# Antibody Fv design against the YozE SAM-like domain-containing protein (Anaerolineales bacterium)

Target: MELTFKAWLLKQMERQDAIGKLAQIMTKLEPAYVPRRNNDEHKKWADIITRHGELVHVLAFNQAWREYQTAKEATSAAAPA

Starting design: VH: QVQLVQSGAEVKKPGSSVKVSCKASGGSVRNFFISWVRQAPGQGLEWMGWIFPSYGSTNYAQKFQGRVIITADESSNTAYMELNSLKSEDTAVYYCAKIDVGGLDSPDGDYHNAIDIWGQGTMVTVSS VL: DIVLTQTPLSLPVSLGDQASISCRSSQSLVTLTGNTYLHWYLQKPGQSPKLLIYKVSNRYSGVPDRFSGSGSGTDFTLKISRVEAEDLGVYFCSQFPAPSQLTFGAGTKLELK

Predicted starting complex, target first:
């Protein structure tokens, strides 16, 4: 089971920082804007946030992506069976 | 203290290109929103676009879409603006500028989005 | 696109006068986060622009308290209570729309009579 950025970010909605704000605005995006493929996930989300967000959301994405990569690695390492 | 220092004045012929550099100090360009703004002689300010170098996202003003390329090089801490297919009406001072978003630690969402630091400007003259 | 209309384009004053500059937008400047990113810059002759007022009414660091900004919705005003020689130059309003285009007003030149 592979953790996607969308799935990880939706779990951040109650945070009081910029990542929480990014998660909250993501729920307002039209379904047609959500990335349709797993490859280039970083670029696709960067393009969406740059086009439809504010500068604070662009900044928050940089930090969110780093935290997501850490969480993604932890999920892969913890599932040995 | 953040500073932006731009490359020197240039004289160009119509149809050519120009690439203006903007070297940052006092912080990493990776973390800045760098905007480019131009001012023709005796005229007002005209926004061209911005870049967030951390992942190369850009936004261009519609007027310049297809002619302007904004890039950044983290290793030299420098942003660049390239304007292609130059015309005499492109004669202007070109500024790079840092956008201050405001604190990411603001729980109330009190963001600024103002240009707080401007480069000194680069005169580009396009003449036959 | 949002258009910012500044009036007057030229404002002749005597030193010590009160000055008032208007910026009117073609549509509301309130963004997704509830912020109004209407800013004022001063460009003195031969210099780069400098930030004076951000978000309608907030003075940037080092800006004298004789400068004040006000307004809401589509109508915004910059006031200088007592003009000094160092205040002469061109004043620009700007805005930053969501999802991200900066625009500037045409400028107001504050000059001696």
């Amino acid at each position: 089971m592979e953790l996607t950025f969308k799935a990880w970010l939706l779990k951040q909605m109650e945070r009081q920082d910029a990542i929480g704000k990014l998660a909250q605005i993501m729920t307002k995006l039209e379904p047609a804007y959500v990335p349709r493929r797993n490859n280039d996930e970083h670029k696709k989300w960067a393009d969406i946030i740059t086009r439809h967000g504010e500068l604070v959301h662009v900044l928050a994405f940089n930090q969110a992506w780093r935290e997501y990569q850490t969480a993604k690695e932890a999920t892969s390492a913890a599932a040995p069976a | 203290q953040v500073q932006l220092v731009q490359s020197g004045a240039e004289v160009k012929k119509p149809g050519s290109s120009v690439k203006v550099s903007c070297k940052a100090s006092g912080g990493s360009v990776r973390n800045f929103f760098i905007s480019w703004v131009r001012q023709a002689p005796g005229q007002g300010l005209e926004w061209m676009g911005w870049i967030f170098p951390s992942y190369g996202s850009t936004n261009y003003a519609q007027k310049f879409q297809g002619r302007v390329i904004i890039t950044a090089d983290e290793s030299s801490n420098t942003a660049y603006m390239e304007l292609n297919s130059l015309k005499s009406e492109d004669t202007a001072v070109y500024y790079c500028a840092k956008i201050d978003v405001g604190g990411l630690d603001s729980p109330d969402g009190d963001y600024h989005n103002a240009i707080d630091i401007w480069g000194q400007g680069t005169m580009v003259t396009v003449s036959s | 696109d949002i258009v910012l209309t500044q009036t007057p384009l030229s404002l002749p004053v005597s030193l010590g006068d009160q000055a008032s500059i208007s910026c009117r937008s073609s549509q509301s400047l309130v963004t997704l986060t509830g912020n109004t990113y209407l800013h004022w810059y001063l460009q003195k002759p031969g210099q780069s622009p400098k930030l004076l007022i951000y978000k309608v009414s907030n003075r940037y660091s080092g800006v004298p308290d004789r400068f004040s900004g006000s307004g809401s919705g589509t109508d915004f005003t910059l006031k200088i209570s007592r003009v000094e020689a160092e205040d002469l130059g061109v004043y620009f309003c700007s805005q930053f729309p969501a999802p991200s285009q900066l625009t500037f007003g045409a400028g107001t030149k504050l000059e001696l009579k």

The structures and the outcomes described here are both computed, predicted complexes judged at the binding interface, and neither has been measured. Residues are numbered sequentially along each chain.

## CDR-H1, CDR-H2 and the tip of CDR-L3

Step 1 combined VH p.Phe33Asn + VH p.Leu104Trp + VL p.Pro99Leu. VH Phe33 had packed against target Leu55, Val58 and Leu59, and VH Leu104 against target Leu59. VL Pro99 had only grazed target Thr50 and Gly53. The model rated the trio less likely to bind than the starting design, which stayed the best design so far. No reliable placement emerged for the new side chains. Asn is small and polar, so it was probably a poor substitute for Phe on this greasy surface, but the three effects cannot be separated.

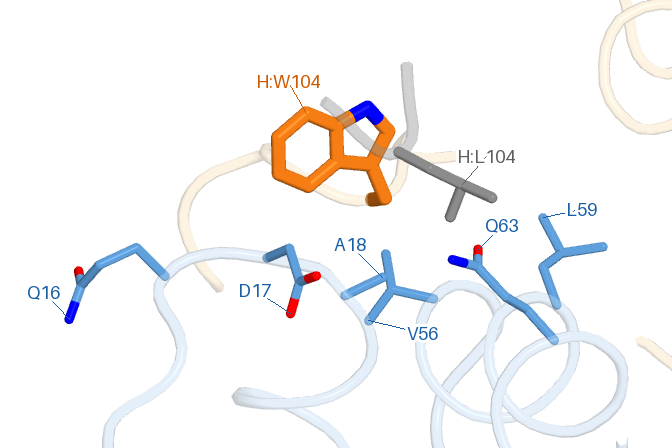
VH p.Leu104Trp, with the old side chain in gray, the new one in orange, and target residues Gln16, Asp17, Ala18, Val56, Leu59 and Gln63 in blue. Here and below, any dashes link polar atoms that lie close in one sampled model; the text follows the consensus of the predictions, so the two can differ.

Step 2 combined VH p.Tyr55Thr + VL p.Ala98Ser + VL p.Pro99Ala. VH Tyr55 had packed on target Val58 and Asn62, with a side-chain hydrogen bond to the backbone of Val58. VL Ala98 had no steady contact, and VL Pro99 still only grazed Thr50 and Gly53. Computed binding went up, and all three replacements were carried forward. VH Thr55 kept only Asn62, while VL Ala99 now packed on target Thr50 and Glu54 and formed a backbone-to-backbone hydrogen bond with Gly53. VH Trp50 also gained Val58, and VH Asn59 gained Thr50. The small Ala may have let the loop sit closer, though no variant isolated it.

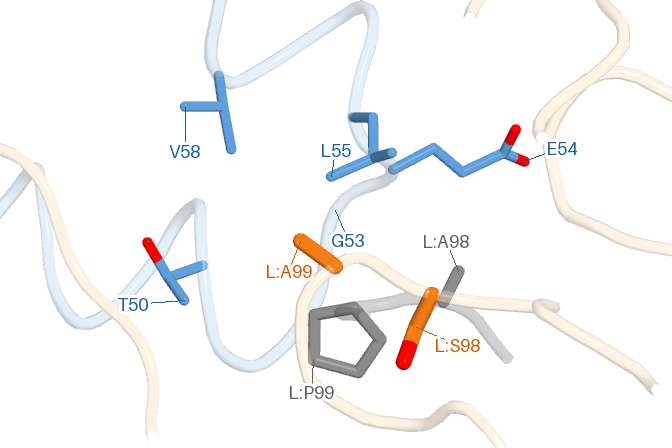
VL p.Pro99Ala and p.Ala98Ser, with the old binder laid onto the new pose and target residues Thr50, Gly53, Glu54, Leu55 and Val58 shown.

Step 3 combined VH p.Asn59Leu + VL p.Thr31Lys + VL p.Ala99His. VH Asn59 had packed on target Thr50. VL Thr31 had packed on and hydrogen-bonded to target Glu54, and VL Ala99 had the contacts just described. This set was expected to reduce affinity, so the best design so far was unchanged. VL Lys31 left Glu54 for the backbones of target Thr50, Arg51 and Gly53, VL His99 packed on Arg51, and VH Leu59 found no steady partner. The whole pose shifted. VH Phe33 lost Val58, and VH Trp50 lost both Leu55 and Val58, so the likely cost was hydrophobic contact on the VH side.

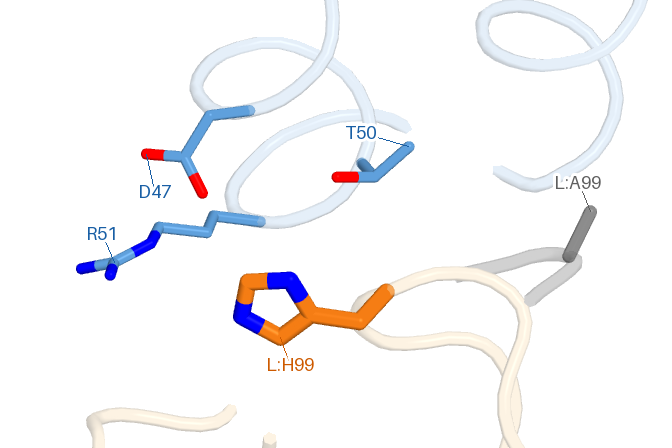
VL p.Ala99His, with the old binder laid onto the new pose and target residues Asp47, Thr50 and Arg51 shown.

## CDR-H3 over the target's hydrophobic helix

Step 4 combined VH p.Asn59Asp + VH p.Val101Asn + VH p.Pro107Asp. VH Asn59 had packed on target Thr50, and VH Val101 on target Leu55, Val56 and Leu59. The backbone of VH Pro107 had hydrogen-bonded to target Lys21. By the model, this version was far less likely to bind, and it was dropped. The predicted complex was too uncertain to assign new contacts. Polar Asn probably suited the three hydrophobic neighbors of position 101 poorly, although the two added acids may have contributed.

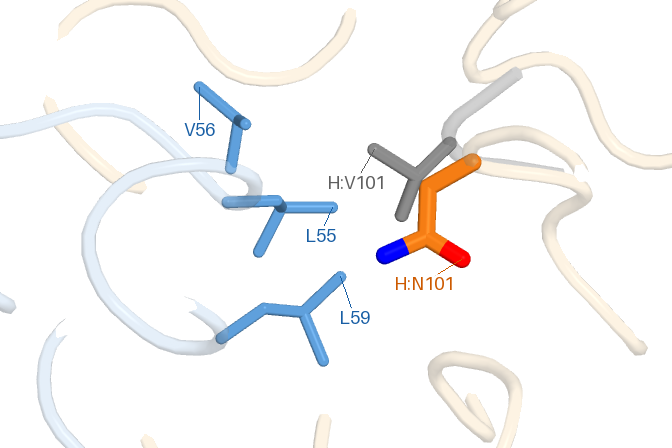
VH p.Val101Asn, with the variant laid onto the earlier design's pose beside target residues Leu55, Val56 and Leu59.

Step 5 paired VH p.Leu104Tyr + VL p.Ser100Gly. VH Leu104 had packed on target Val56 and Leu59. VL Ser100 had shared a backbone-to-backbone hydrogen bond with target Thr50, and its side chain had bonded to the backbone of Arg51. Predicted affinity was about the same, so the pair was not adopted. VH Tyr104 reached target Ala18, Val56, Leu59 and Ala60, while VL Gly100 merely brushed Thr50. The wider contact of the larger Tyr may have offset the hydrogen bonds lost at VL position 100.

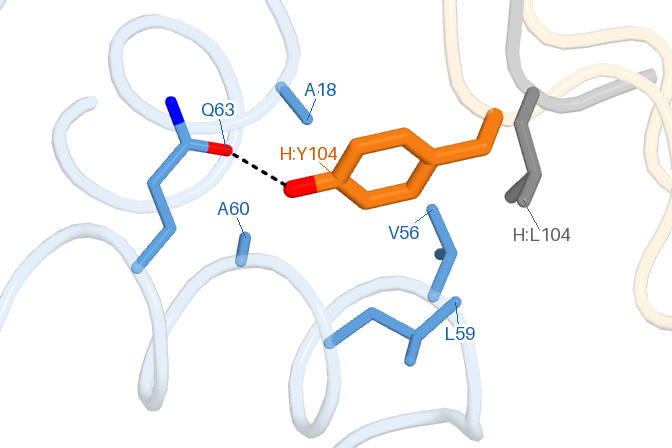
VH p.Leu104Tyr beside target residues Ala18, Val56, Leu59, Ala60 and Gln63.

Step 6 paired VH p.Tyr111Leu + VL p.Ser98Ile. VH Tyr111 had packed on target Val56, and VL Ser98 had lightly touched target Gly53 and Glu54. A large drop in computed binding followed, and the best design so far was retained. Neither new residue could be placed with confidence. Leu is hydrophobic but lacks an aromatic ring, which may matter at VH position 111. Ile at VL position 98 could equally have been at fault.

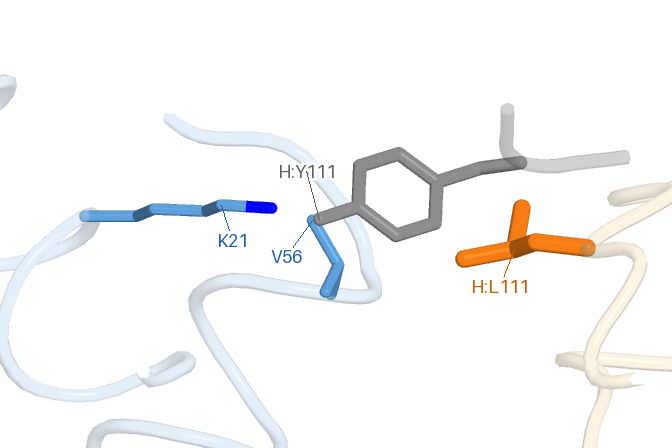
VH p.Tyr111Leu, with the variant laid onto the earlier design's pose beside target residues Lys21 and Val56.

## Where CDR-H3 meets the light chain

Step 7 combined VH p.Ile99Met + VL p.Thr31Lys + VL p.Phe96His. VH Ile99 and VL Phe96 had both packed on target Leu55, and VL Thr31 had packed on and hydrogen-bonded to target Glu54. The combination was expected to reduce affinity strongly and was not kept. Its interface was not predicted clearly enough to read. His is more polar than Phe, a plausible handicap against Leu55, but any of the three could have done the damage.

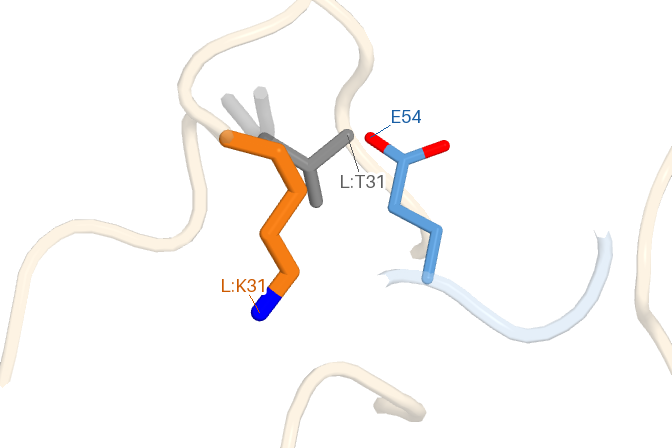
VL p.Thr31Lys beside target residue Glu54.

Step 8 combined VH p.Phe52Glu + VH p.Tyr111Leu + VL p.Ser98Ala. VH Phe52 had packed on target Leu59 and VH Tyr111 on target Val56, while VL Ser98 had made only slight contact with Gly53 and Glu54. The model judged this design much less likely to bind, and the best design so far stood. No dependable contacts could be assigned. Placing a charged Glu against Leu59 was probably unfavorable, with the change at VH position 111 a second suspect.

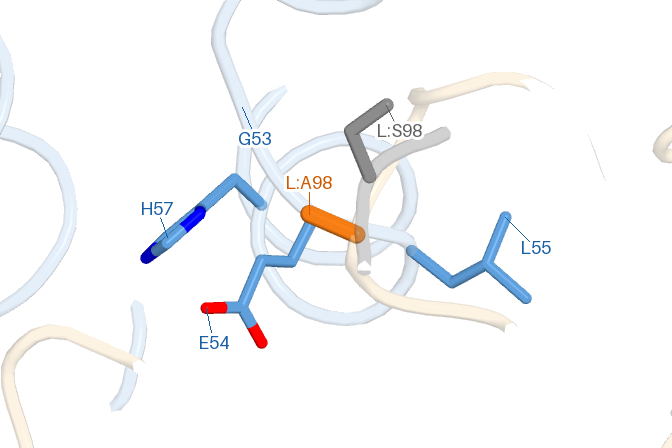
VL p.Ser98Ala, with the variant laid onto the earlier design's pose beside target residues Gly53, Glu54, Leu55 and His57.

Step 9 combined VH p.Tyr111Met + VL p.Phe96Tyr + VL p.Ser98Ala. The old residues had the roles already given: VH Tyr111 on target Val56, VL Phe96 on target Leu55, and VL Ser98 near Gly53 and Glu54. Computed binding went down sharply, and none of the three was carried forward. Again the new side chains had no trustworthy position. Met, like Leu, has no aromatic ring, and Tyr adds a polar group where Phe had faced Leu55. Either could have contributed.

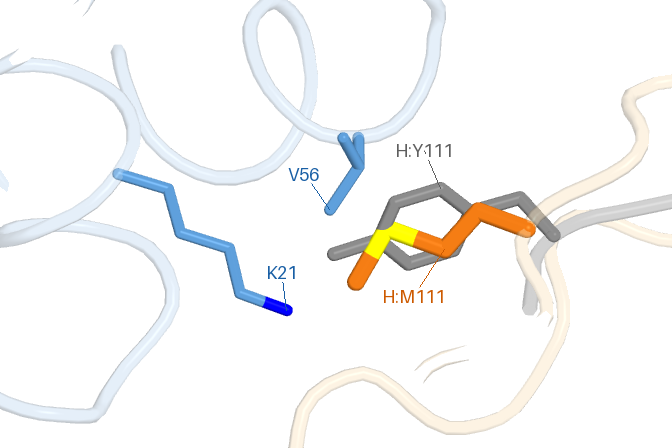
VH p.Tyr111Met beside target residues Lys21 and Val56.

Step 10 paired VH p.Asp108Ile + VL p.Ser98Val. VH Asp108 had come only marginally near target Lys21, and VL Ser98 had its usual faint contact with Gly53 and Glu54. Affinity was predicted to fall by a large margin, leaving the best design so far in place. The new arrangement was unresolved. Losing a negative charge near Lys21 may have hurt, but such slight contacts do not explain so large a fall.

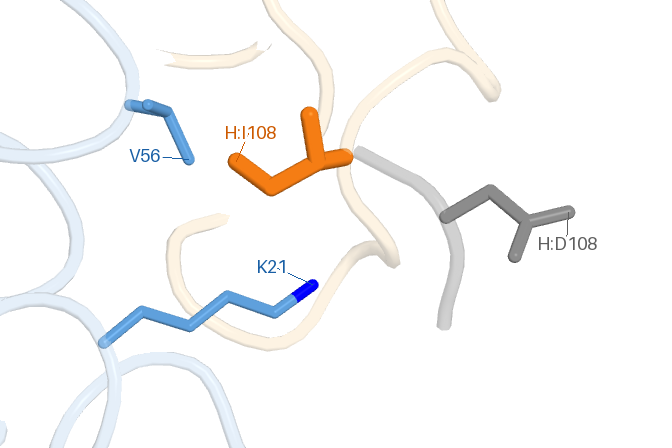
VH p.Asp108Ile, with the variant laid onto the earlier design's pose beside target residues Lys21 and Val56.

## The loops around Glu54 and Leu55

Step 11 paired VH p.Asp105Tyr + VH p.Asn113Gln. VH Asp105 had no steady target contact, and VH Asn113 had just touched target Glu54 and Leu55. The pair was more likely to bind, by the model, and became the best design so far. VH Gln113 packed on both residues, and its side chain hydrogen-bonded to the backbone of Leu55. VH Tyr105 still touched nothing steadily. VL Ser98 gained a side-chain hydrogen bond to the backbone of target Arg51, VL Ala99 gained Leu55, and VL Ser100 packed on Thr50. Gln is longer than Asn with the same polar group, which probably helped it reach.

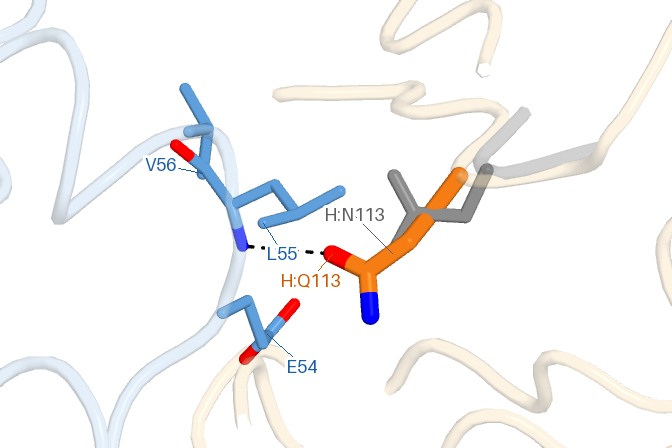
VH p.Asn113Gln beside target residues Glu54, Leu55 and Val56.

Step 12 combined VH p.Ser54Gly + VH p.Asp100Pro + VL p.Thr33Ser. Neither VH residue had a steady target contact. VL Thr33 had packed on target Glu54 and hydrogen-bonded to it through both backbone and side chain. The trio was expected to enhance affinity, and all three were carried forward. VL Ser33 kept a hydrogen bond to Glu54 and added one to target His57. Elsewhere contacts were lost: VH Phe33 with Val58, VH Val101 with Leu55, and the VH Pro107 backbone with Lys21. The contacts therefore do not clearly explain the gain.

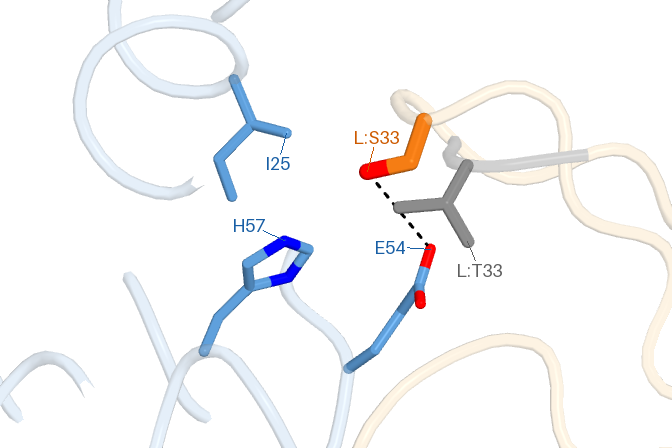
VL p.Thr33Ser beside target residues Ile25, Glu54 and His57.

Step 13 paired VL p.Asn35Lys + VL p.Ser98Gln. VL Asn35 had hydrogen-bonded to target Glu54. VL Ser98 had packed on target His52 and hydrogen-bonded to the backbone of Arg51. The model marked the pair down as less likely to bind, and it was set aside. VL Lys35 hardly met Glu54 despite its opposite charge. VL Gln98 packed on Arg51 and His52 without the former hydrogen bond, and VL Ser33 lost its bond to His57. Fewer polar contacts probably account for the decline.

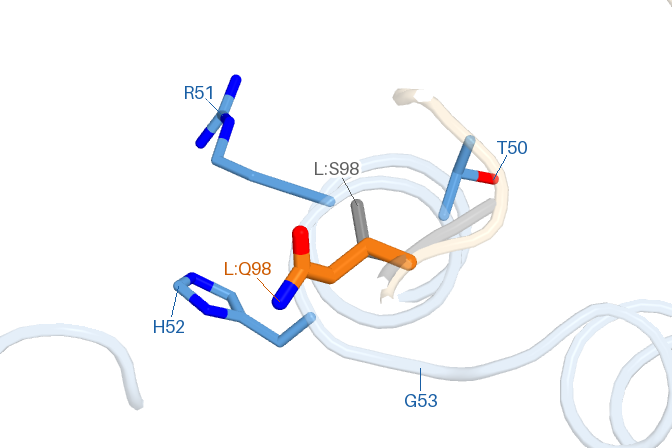
VL p.Ser98Gln beside target residues Thr50, Arg51, His52 and Gly53.

## CDR-H1, CDR-H2 and CDR-H3 over Leu55 and Leu59

Step 14 combined VH p.Thr55Tyr + VH p.Ser57Ile + VH p.Tyr111Trp. VH Thr55 had packed on target Asn62, VH Ser57 had scarcely reached Asn62, and VH Tyr111 had packed on target Val56. Computed binding rose, and the trio entered the best design so far. VH Trp111 spread over Leu55, Val56 and Leu59, and VH Tyr55 covered Leu59 and Asn62. VH Ile57 made only light contact with Val58 and Leu59. VH Leu104 gained a backbone-to-backbone hydrogen bond with Ala18, while VH Ile99 lost Leu55. The larger aromatic surface of Trp is a likely contributor.

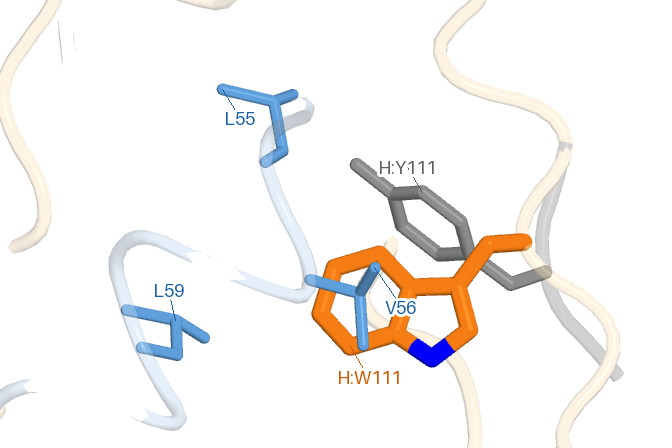
VH p.Tyr111Trp beside target residues Leu55, Val56 and Leu59.

Step 15 paired VH p.Phe33Met + VH p.Gln113Ile. VH Phe33 had packed on target Leu55 and Leu59. VH Gln113 had packed on Glu54 and Leu55 and hydrogen-bonded to the backbone of Leu55. The pair was expected to reduce affinity greatly, and the best design so far was left as it was. No new contacts could be read with confidence. Ile cannot form the side-chain hydrogen bond that Gln had made, and Met lacks the ring of Phe, so either loss may have mattered.

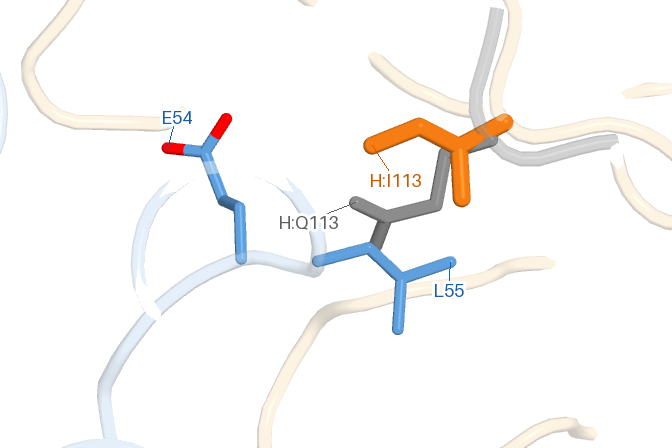
VH p.Gln113Ile, with the variant laid onto the earlier design's pose beside target residues Glu54 and Leu55.

## The complete interface

The overall best was the design reached at step 14. The model rated it far more likely to bind than the starting design, with a confidently predicted interface.

Final design: VH: QVQLVQSGAEVKKPGSSVKVSCKASGGSVRNFFISWVRQAPGQGLEWMGWIFPGYGITNYAQKFQGRVIITADESSNTAYMELNSLKSEDTAVYYCAKIPVGGLYSPDGDWHQAIDIWGQGTMVTVSS VL: DIVLTQTPLSLPVSLGDQASISCRSSQSLVTLSGNTYLHWYLQKPGQSPKLLIYKVSNRYSGVPDRFSGSGSGTDFTLKISRVEAEDLGVYFCSQFPSASQLTFGAGTKLELK

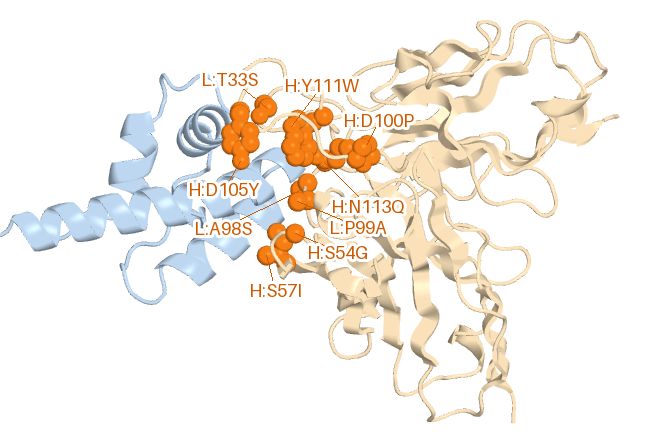
The whole complex, with the target in pale blue, the binder in pale orange, and the side chains that differ from the starting design as orange spheres.

## What this target wants from a binder

The predictions favor a hydrophobic, largely aromatic VH surface over target Leu55, Val56 and Leu59. VH Phe33, Trp50, Phe52, Val101, Leu104 and Trp111 carried it. Position 111 gave the most consistent signal: Leu and Met appeared only in sets that fell sharply, while Trp arrived in one that improved. Asn or Met at 33, Glu at 52 and Asn at 101 also came only with losses, always alongside other replacements. Position 104 looked more tolerant, since Tyr came out about even in a pair. Position 55 accepted both Thr and Tyr within improving sets.

Around target Glu54, the predictions favor small, uncharged polar side chains on VL: Thr31, Ser33 and Asn35, with Tyr37 beside them. Lys at 31 or 35 is best avoided on this evidence, because opposite charge alone did not rescue any set containing it. On VH, Gln113 suited the edge of this region, joining packing to a hydrogen bond with the backbone of Leu55.

CDR-L3 appeared to need a close fit against target Thr50 to Leu55. Ala at 99 and Ser at 98 came in with an improvement. Leu or His at 99, and Ile, Val, Ala or Gln at 98, appeared only in weaker sets. Phe96 seems worth keeping on Leu55, as His and Tyr both accompanied large predicted losses. Most replacements were tried in company, so these are leanings for single positions, not proofs.